# Designing a nanobody against the head decoration protein

The target is the head decoration protein from Enterobacterales.

Target sequence: MKTSERYPVTQGDVIVNYASSLFDRTEVTAPSLPADVFCGDILDSKTFALFDSSAADAGKPIINLSNMSADGKPKTLVIVDRHVVITDFALRAKDAASKKAALEALTASGDIRLAINADYFKA

Starting nanobody, numbered sequentially: QLQLVESGGGLVQAGGSLRLSCTASGSTDSMGWFRQGPGKEREFVAYIYLDDDGTYYADSVKGRFTISRDNAKNTLYLQMNSLKSEDTAVYYCAAKEYEGGRPYIVWGKGTRVTVSS

Here is the predicted structure of the unmutated complex.
Amino acid sequence: MKTSERYPVTQGDVIVNYASSLFDRTEVTAPSLPADVFCGDILDSKTFALFDSSAADAGKPIINLSNMSADGKPKTLVIVDRHVVITDFALRAKDAASKKAALEALTASGDIRLAINADYFKA
Amino acid sequence: QLQLVESGGGLVQAGGSLRLSCTASGSTDSMGWFRQGPGKEREFVAYIYLDDDGTYYADSVKGRFTISRDNAKNTLYLQMNSLKSEDTAVYYCAAKEYEGGRPYIVWGKGTRVTVSS
Repeated sequence: MKTSERYPVTQGDVIVNYASSLFDRTEVTAPSLPADVFCGDILDSKTFALFDSSAADAGKPIINLSNMSADGKPKTLVIVDRHVVITDFALRAKDAASKKAALEALTASGDIRLAINADYFKA
Repeated sequence: QLQLVESGGGLVQAGGSLRLSCTASGSTDSMGWFRQGPGKEREFVAYIYLDDDGTYYADSVKGRFTISRDNAKNTLYLQMNSLKSEDTAVYYCAAKEYEGGRPYIVWGKGTRVTVSS
């Protein structure tokens, strides 16, 4: 009898749909990573730590799609850009409050939307 | 590895109700329900943050479905009311798990719901 199966979070778990493949993803270069990062991590755009809404001088939240080890060297990360529908479930920030704050900020313009409105972009 | 066991699926007439259950073998920070209808991709249904009990629903089920949990039993529920034929699907429980800091999604085997007219 088959039981539960476990899979790493992938970009397909984060991005549900997109309006254009030209704009759904982009790249940023982190001068260094303070810790290993994984697909689905919401990072601070200044520090590349997990986004923390309580931090005194927080950058903007960014949704990381790369799996990357911290080794002191610069890293190029693939991140969610715009004109996409994302699922909340696969994402991680520093804590639940930080995740909620990040999603409010990321969706404020309508360029990124949560999966609860995913039918908007379906063919 | 965290294990998820769904139950409660079956055949029901349109307008009827079903309650799905999913028992987890341990603690997790969030659990949710997804579904896959015939010939369709798997889609989000509902999830709950186990930290603050925040609940979220797909527009297609809002007002008809209710997600809830019993932390003492590590059990997630989905109360499905006013069922429609378009709710016919295999319903999957999902939870998050971390190993070595890396996030994983754990999927149950699914429970089938068929809504007849």

Every structure and outcome here comes from computation, with nothing measured in a lab.

## 1. G32->W/G101->W

What happens when tryptophans replace two binder glycines, just after CDR1 and within CDR3?

Prediction: The calculation strongly disfavors this candidate. G32 grazed target F89, and G101's backbone hydrogen-bonded to target R92. Now no reliable pose emerges, perhaps because one or both rings cannot fit. The starting design remains the template, the best design so far, on which each candidate is built.

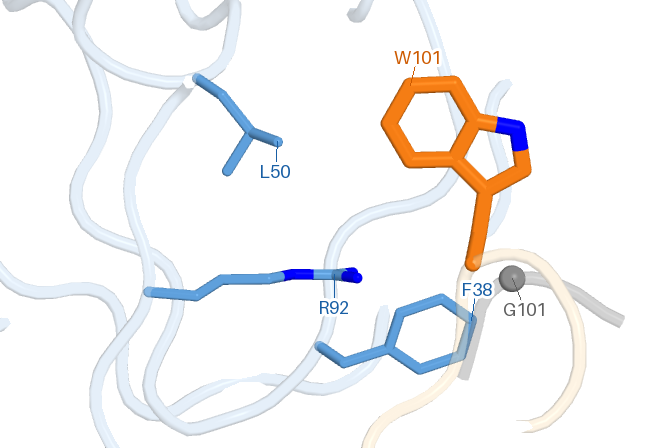
G101->W near target F38, L50 and R92, with the old side chain gray, the new orange and target residues blue. Each close-up shows one of several predicted models, with close polar atoms joined by dashes; the description keeps to bonds found in a majority of the models.

## 2. G32->D

How does aspartate alone fare at binder position 32?

Prediction: It is strongly disfavored. The complex again has no dependable pose, suggesting that the space beside target F89 tolerates added bulk or charge poorly.

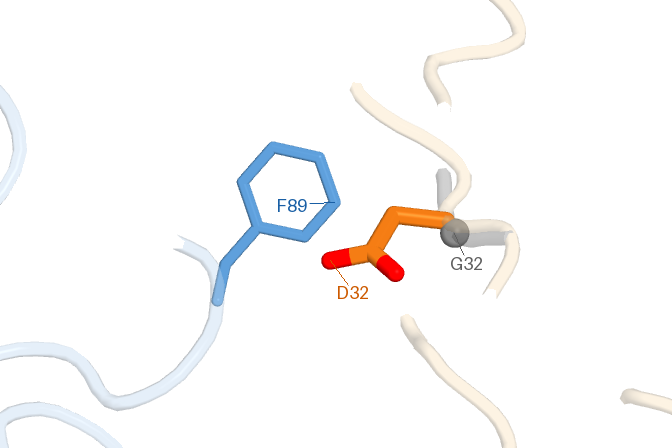
G32->D beside target F89.

## 3. A94->W/E99->D

What if CDR3 takes a larger residue at its base and a shorter acid further along?

Prediction: The pair is disfavored. W94 still touches target F89, and D99 keeps the salt bridge to target R6. Binder F34 and F44 gain contacts while Y49 loses one, none of which clearly explains the decline.

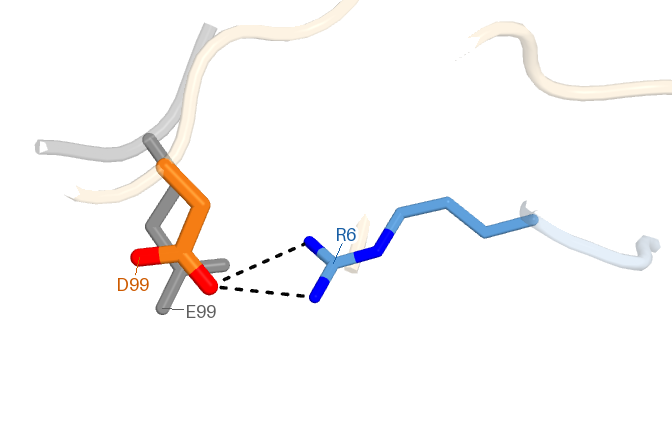
E99->D beside target R6.

## 4. R102->M

Does replacing this CDR3 arginine with methionine matter?

Prediction: The calculation is essentially indifferent, so the template stays. Methionine loses target P8 but still rests against target F38, suggesting that the positive charge is dispensable.

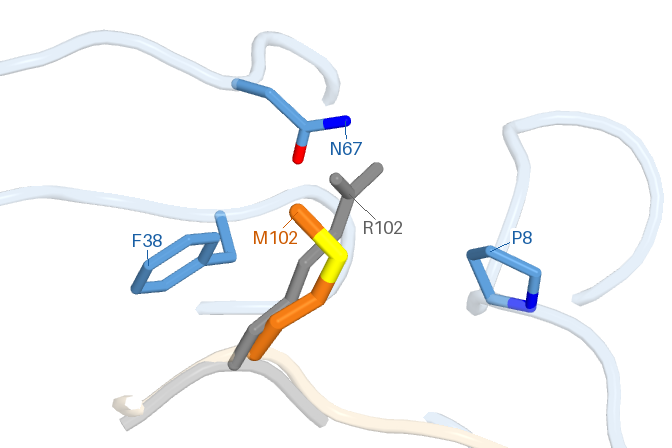
R102->M near target P8, F38 and N67.

## 5. G101->Q/R102->Y

What do glutamine and tyrosine do side by side in CDR3?

Prediction: Together they are disfavored. Q101 keeps the backbone bond to target R92 and reaches target F38, while Y102 retains arginine's partners. The contacts do not explain the result, though the loop may need glycine's flexibility.

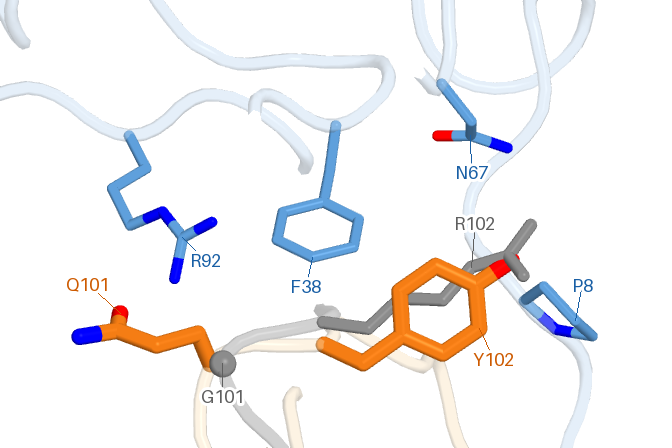
G101->Q/R102->Y near target P8, F38, N67 and R92.

## 6. D51->E/R102->M

What if a longer CDR2 acid accompanies the methionine?

Prediction: This candidate is favored and becomes the template. D51 only brushed target A96, whereas E51 lies against this helix residue and hydrogen-bonds to its backbone. M102 keeps target F38, while binder Y49 and D52 lose target K100. Since R102->M alone was neutral, glutamate's extra reach probably supplies the gain.

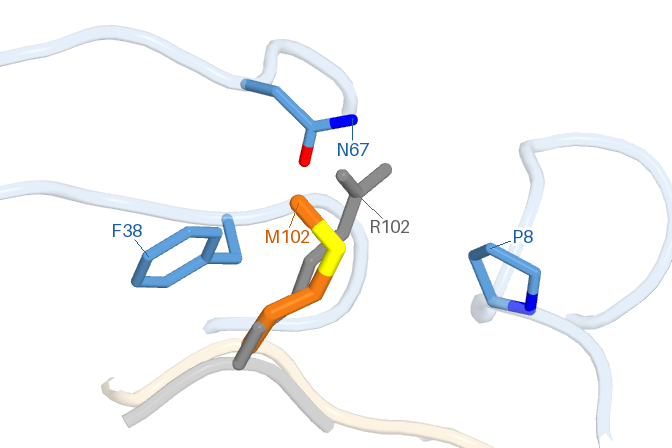
R102->M with target P8, F38 and N67.

## 7. Y49->E/M102->K

How does the template respond to a new acid in CDR2 and a lysine in CDR3?

Prediction: The calculation favors the pair, and both mutations carry forward. Y49 sat against target A96, while E49 only skims target A96 and K99. K102 still meets target F38, and binder D52 regains its salt bridge to target K100. Another acid plausibly suits this lysine-bearing helix, but neither mutation is tested alone.

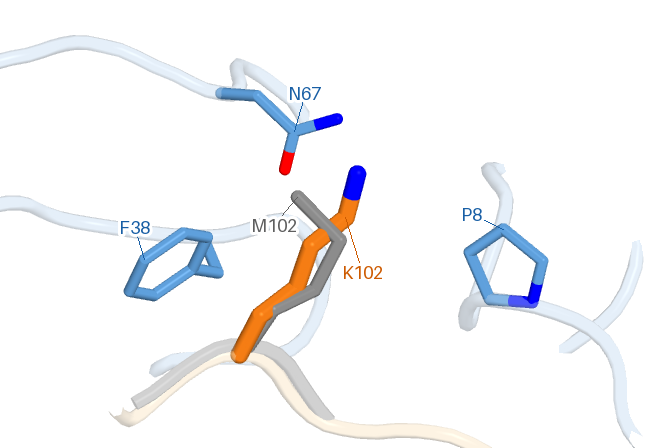
M102->K near target P8, F38 and N67.

## 8. Y56->L

What follows when leucine replaces the tyrosine just past CDR2?

Prediction: Leucine is disfavored. Y56 hardly reached target K100, whereas L56 settles against target D88 and I116. More contact need not help: a nonpolar group beside the charged D88 may be a poor exchange for the ring.

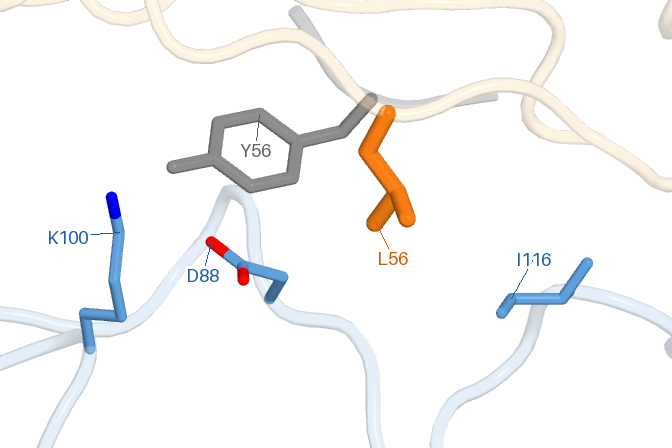
Y56->L among target D88, K100 and I116.

## 9. D52->I/Y56->F

What if the CDR2 region becomes more hydrophobic at two positions?

Prediction: The calculation disfavors this. I52 trades the salt bridge with target K100 for contact with target A96, to which binder E51 loses its hydrogen bond. F56 meets target I116 and Y120. The lost polar bonds may outweigh the new packing.

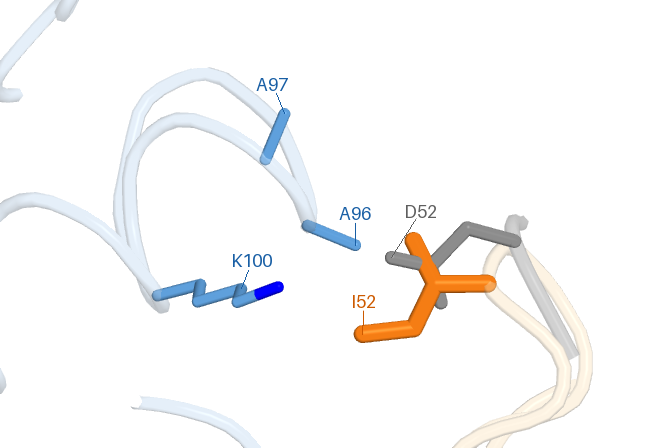
D52->I near target A96, A97 and K100.

## 10. G101->H/K102->Q

How do histidine and glutamine compare with CDR3's glycine and lysine?

Prediction: They are disfavored. The backbone bond to target R92 and the contact with target F38 persist, and binder Y56 and Y57 gain contacts, leaving the decline unexplained. Glycine's removal is again a possible cause.

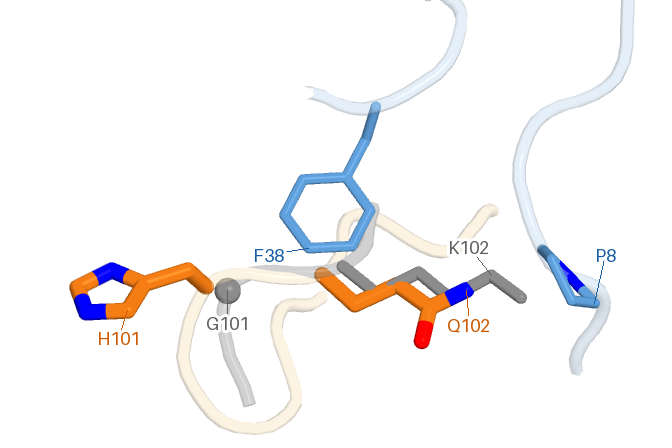
G101->H/K102->Q beside target P8 and F38.

## 11. G32->V/E51->D

What comes of placing valine at binder position 32 while returning 51 to aspartate?

Prediction: The combination is heavily disfavored. V32 presses on target F89, which loses contact with binder F34. D51 still touches target A96 but lacks the hydrogen bond, and binder D52 loses its salt bridge. Crowding and shorter reach could both contribute.

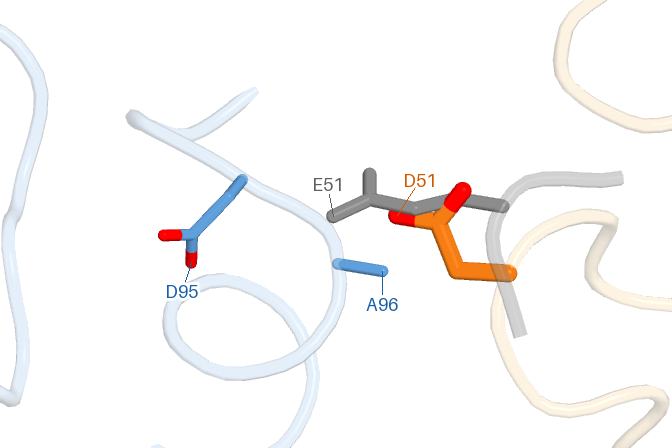
E51->D beside target D95 and A96.

## 12. E49->S/K102->L

What happens when binder positions 49 and 102 both lose their charges?

Prediction: The calculation disfavors this by a wide margin. E49 lay near target A96 and K99, and K102 against target F38. The candidate has no trustworthy pose, so contacts cannot show which mutation is responsible.

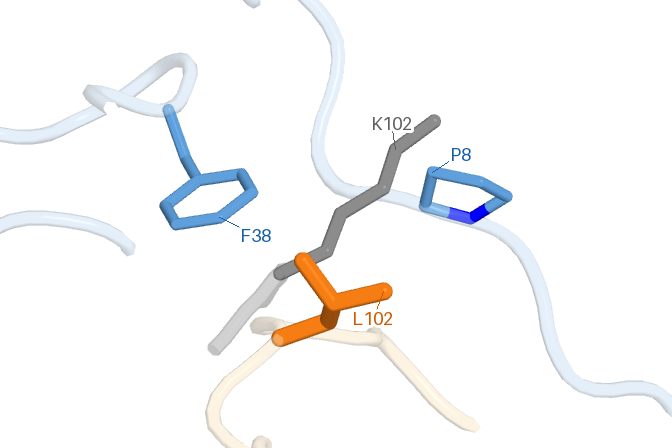
K102->L near target P8 and F38.

## 13. T28->A/K96->L

What is the effect of alanine in CDR1 together with leucine in CDR3?

Prediction: The pair is neither favored nor disfavored, and the template is kept. Binder position 28 has no stable contact either way. L96 touches target F89 and A90, giving up lysine's hydrogen bonds to the backbone of target F89 and L91. Relief of repulsion from target K99, which now pairs with binder E49, may compensate.

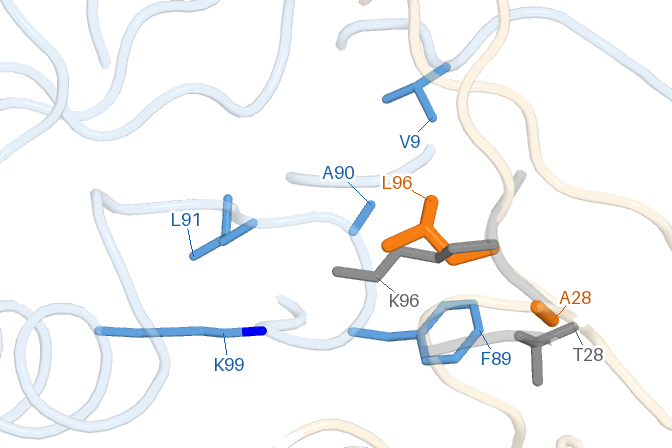
T28->A/K96->L with target V9, F89, A90, L91 and K99.

## 14. E99->A/I105->N

What if CDR3 loses an acid and exchanges isoleucine for a polar amide?

Prediction: This candidate is strongly disfavored. A99 cannot form the salt bridge to target R6. N105 keeps the backbone pairing with target Y7 and hydrogen-bonds to target D13, but stops packing against target V9 and F89. Either loss could be costly.

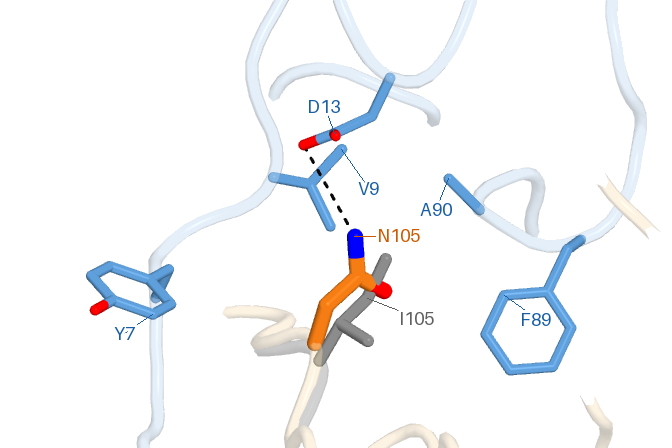
I105->N among target Y7, V9, D13, F89 and A90.

## 15. I105->Y

How does an aromatic ring fare at the same binder position?

Prediction: The calculation strongly disfavors tyrosine. It retains isoleucine's contacts and adds target A90, yet binder A94 loses target F89 as binder S30 gains it. The larger ring probably disturbs a close fit.

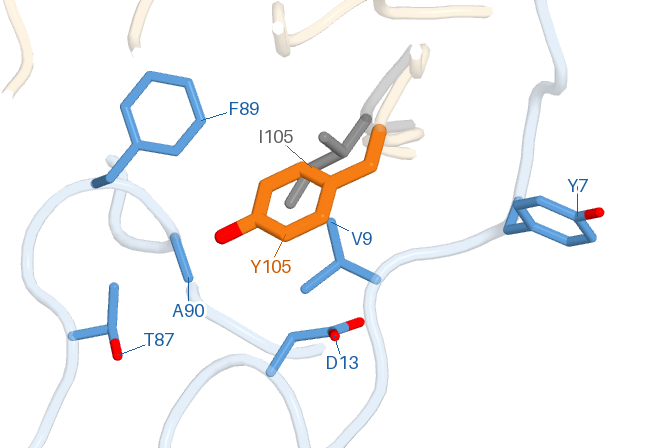
I105->Y among target Y7, V9, D13, T87, F89 and A90.

## 16. S30->R

What does arginine do in place of this CDR1 serine?

Prediction: Arginine is favored and joins the template. S30 scarcely met target F89, while R30 lies against it and hydrogen-bonds to the backbone of target F89 and L91. It takes over those bonds, and the proximity to target K99, from binder K96. Its long side chain, with several hydrogen-bond donors, may suit this loop better. Binder Y47 and D59 also gain hydrogen bonds, to target K99 and N117 respectively.

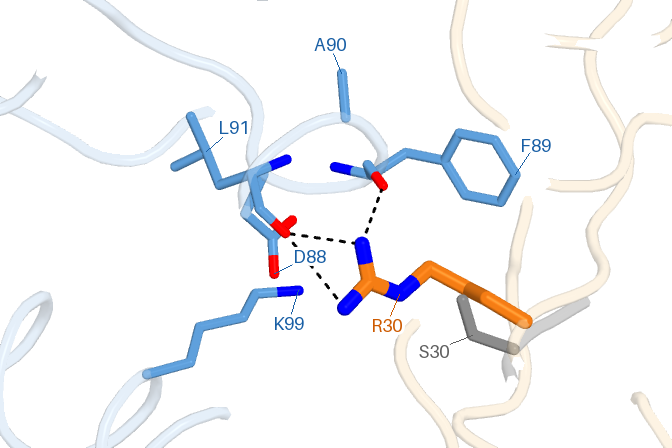
R30, from S30->R, near target D88, F89, A90, L91 and K99.

## The resulting design

The best design carries S30->R/Y49->E/D51->E/R102->K, and the calculation strongly favors it over the start, with a confidently predicted interface.

Final sequence: QLQLVESGGGLVQAGGSLRLSCTASGSTDRMGWFRQGPGKEREFVAYIELEDDGTYYADSVKGRFTISRDNAKNTLYLQMNSLKSEDTAVYYCAAKEYEGGKPYIVWGKGTRVTVSS

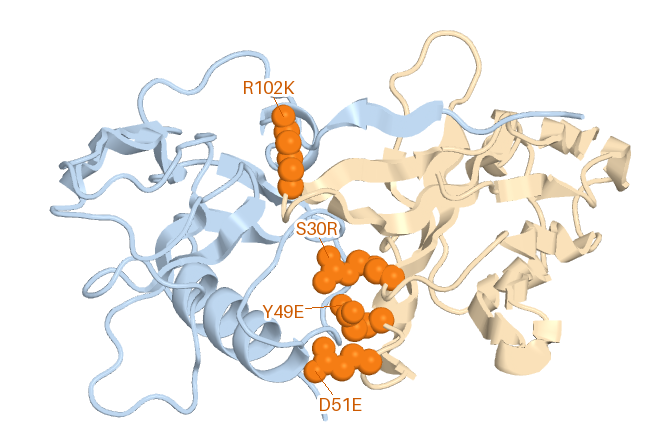
The final complex, with the target pale blue, the binder pale orange and side chains that differ from the start as orange spheres.

## What this target wants from a binder

The predictions favor a CDR3 whose P103, I105 and W107 pair backbone to backbone with target V9, Y7 and E5, while acids at binder 97 and 99 meet target R6. Around target F89, they favor close packing by binder F34, Y47, A94 and I105, glycine at 32, and arginine at 30 to reach the target backbone. Facing target A96, K99 and K100, the preferred CDR2 is acidic, with E49, E51 and D52.

Binder position 102 accepts arginine, methionine or lysine, all long and flexible, against target F38. The predictions argue against enlarging binder G32, or replacing I105 with tyrosine or Y56 with leucine. Keeping binder G101 and avoiding asparagine at 105 also look prudent, although that evidence comes only from paired mutations.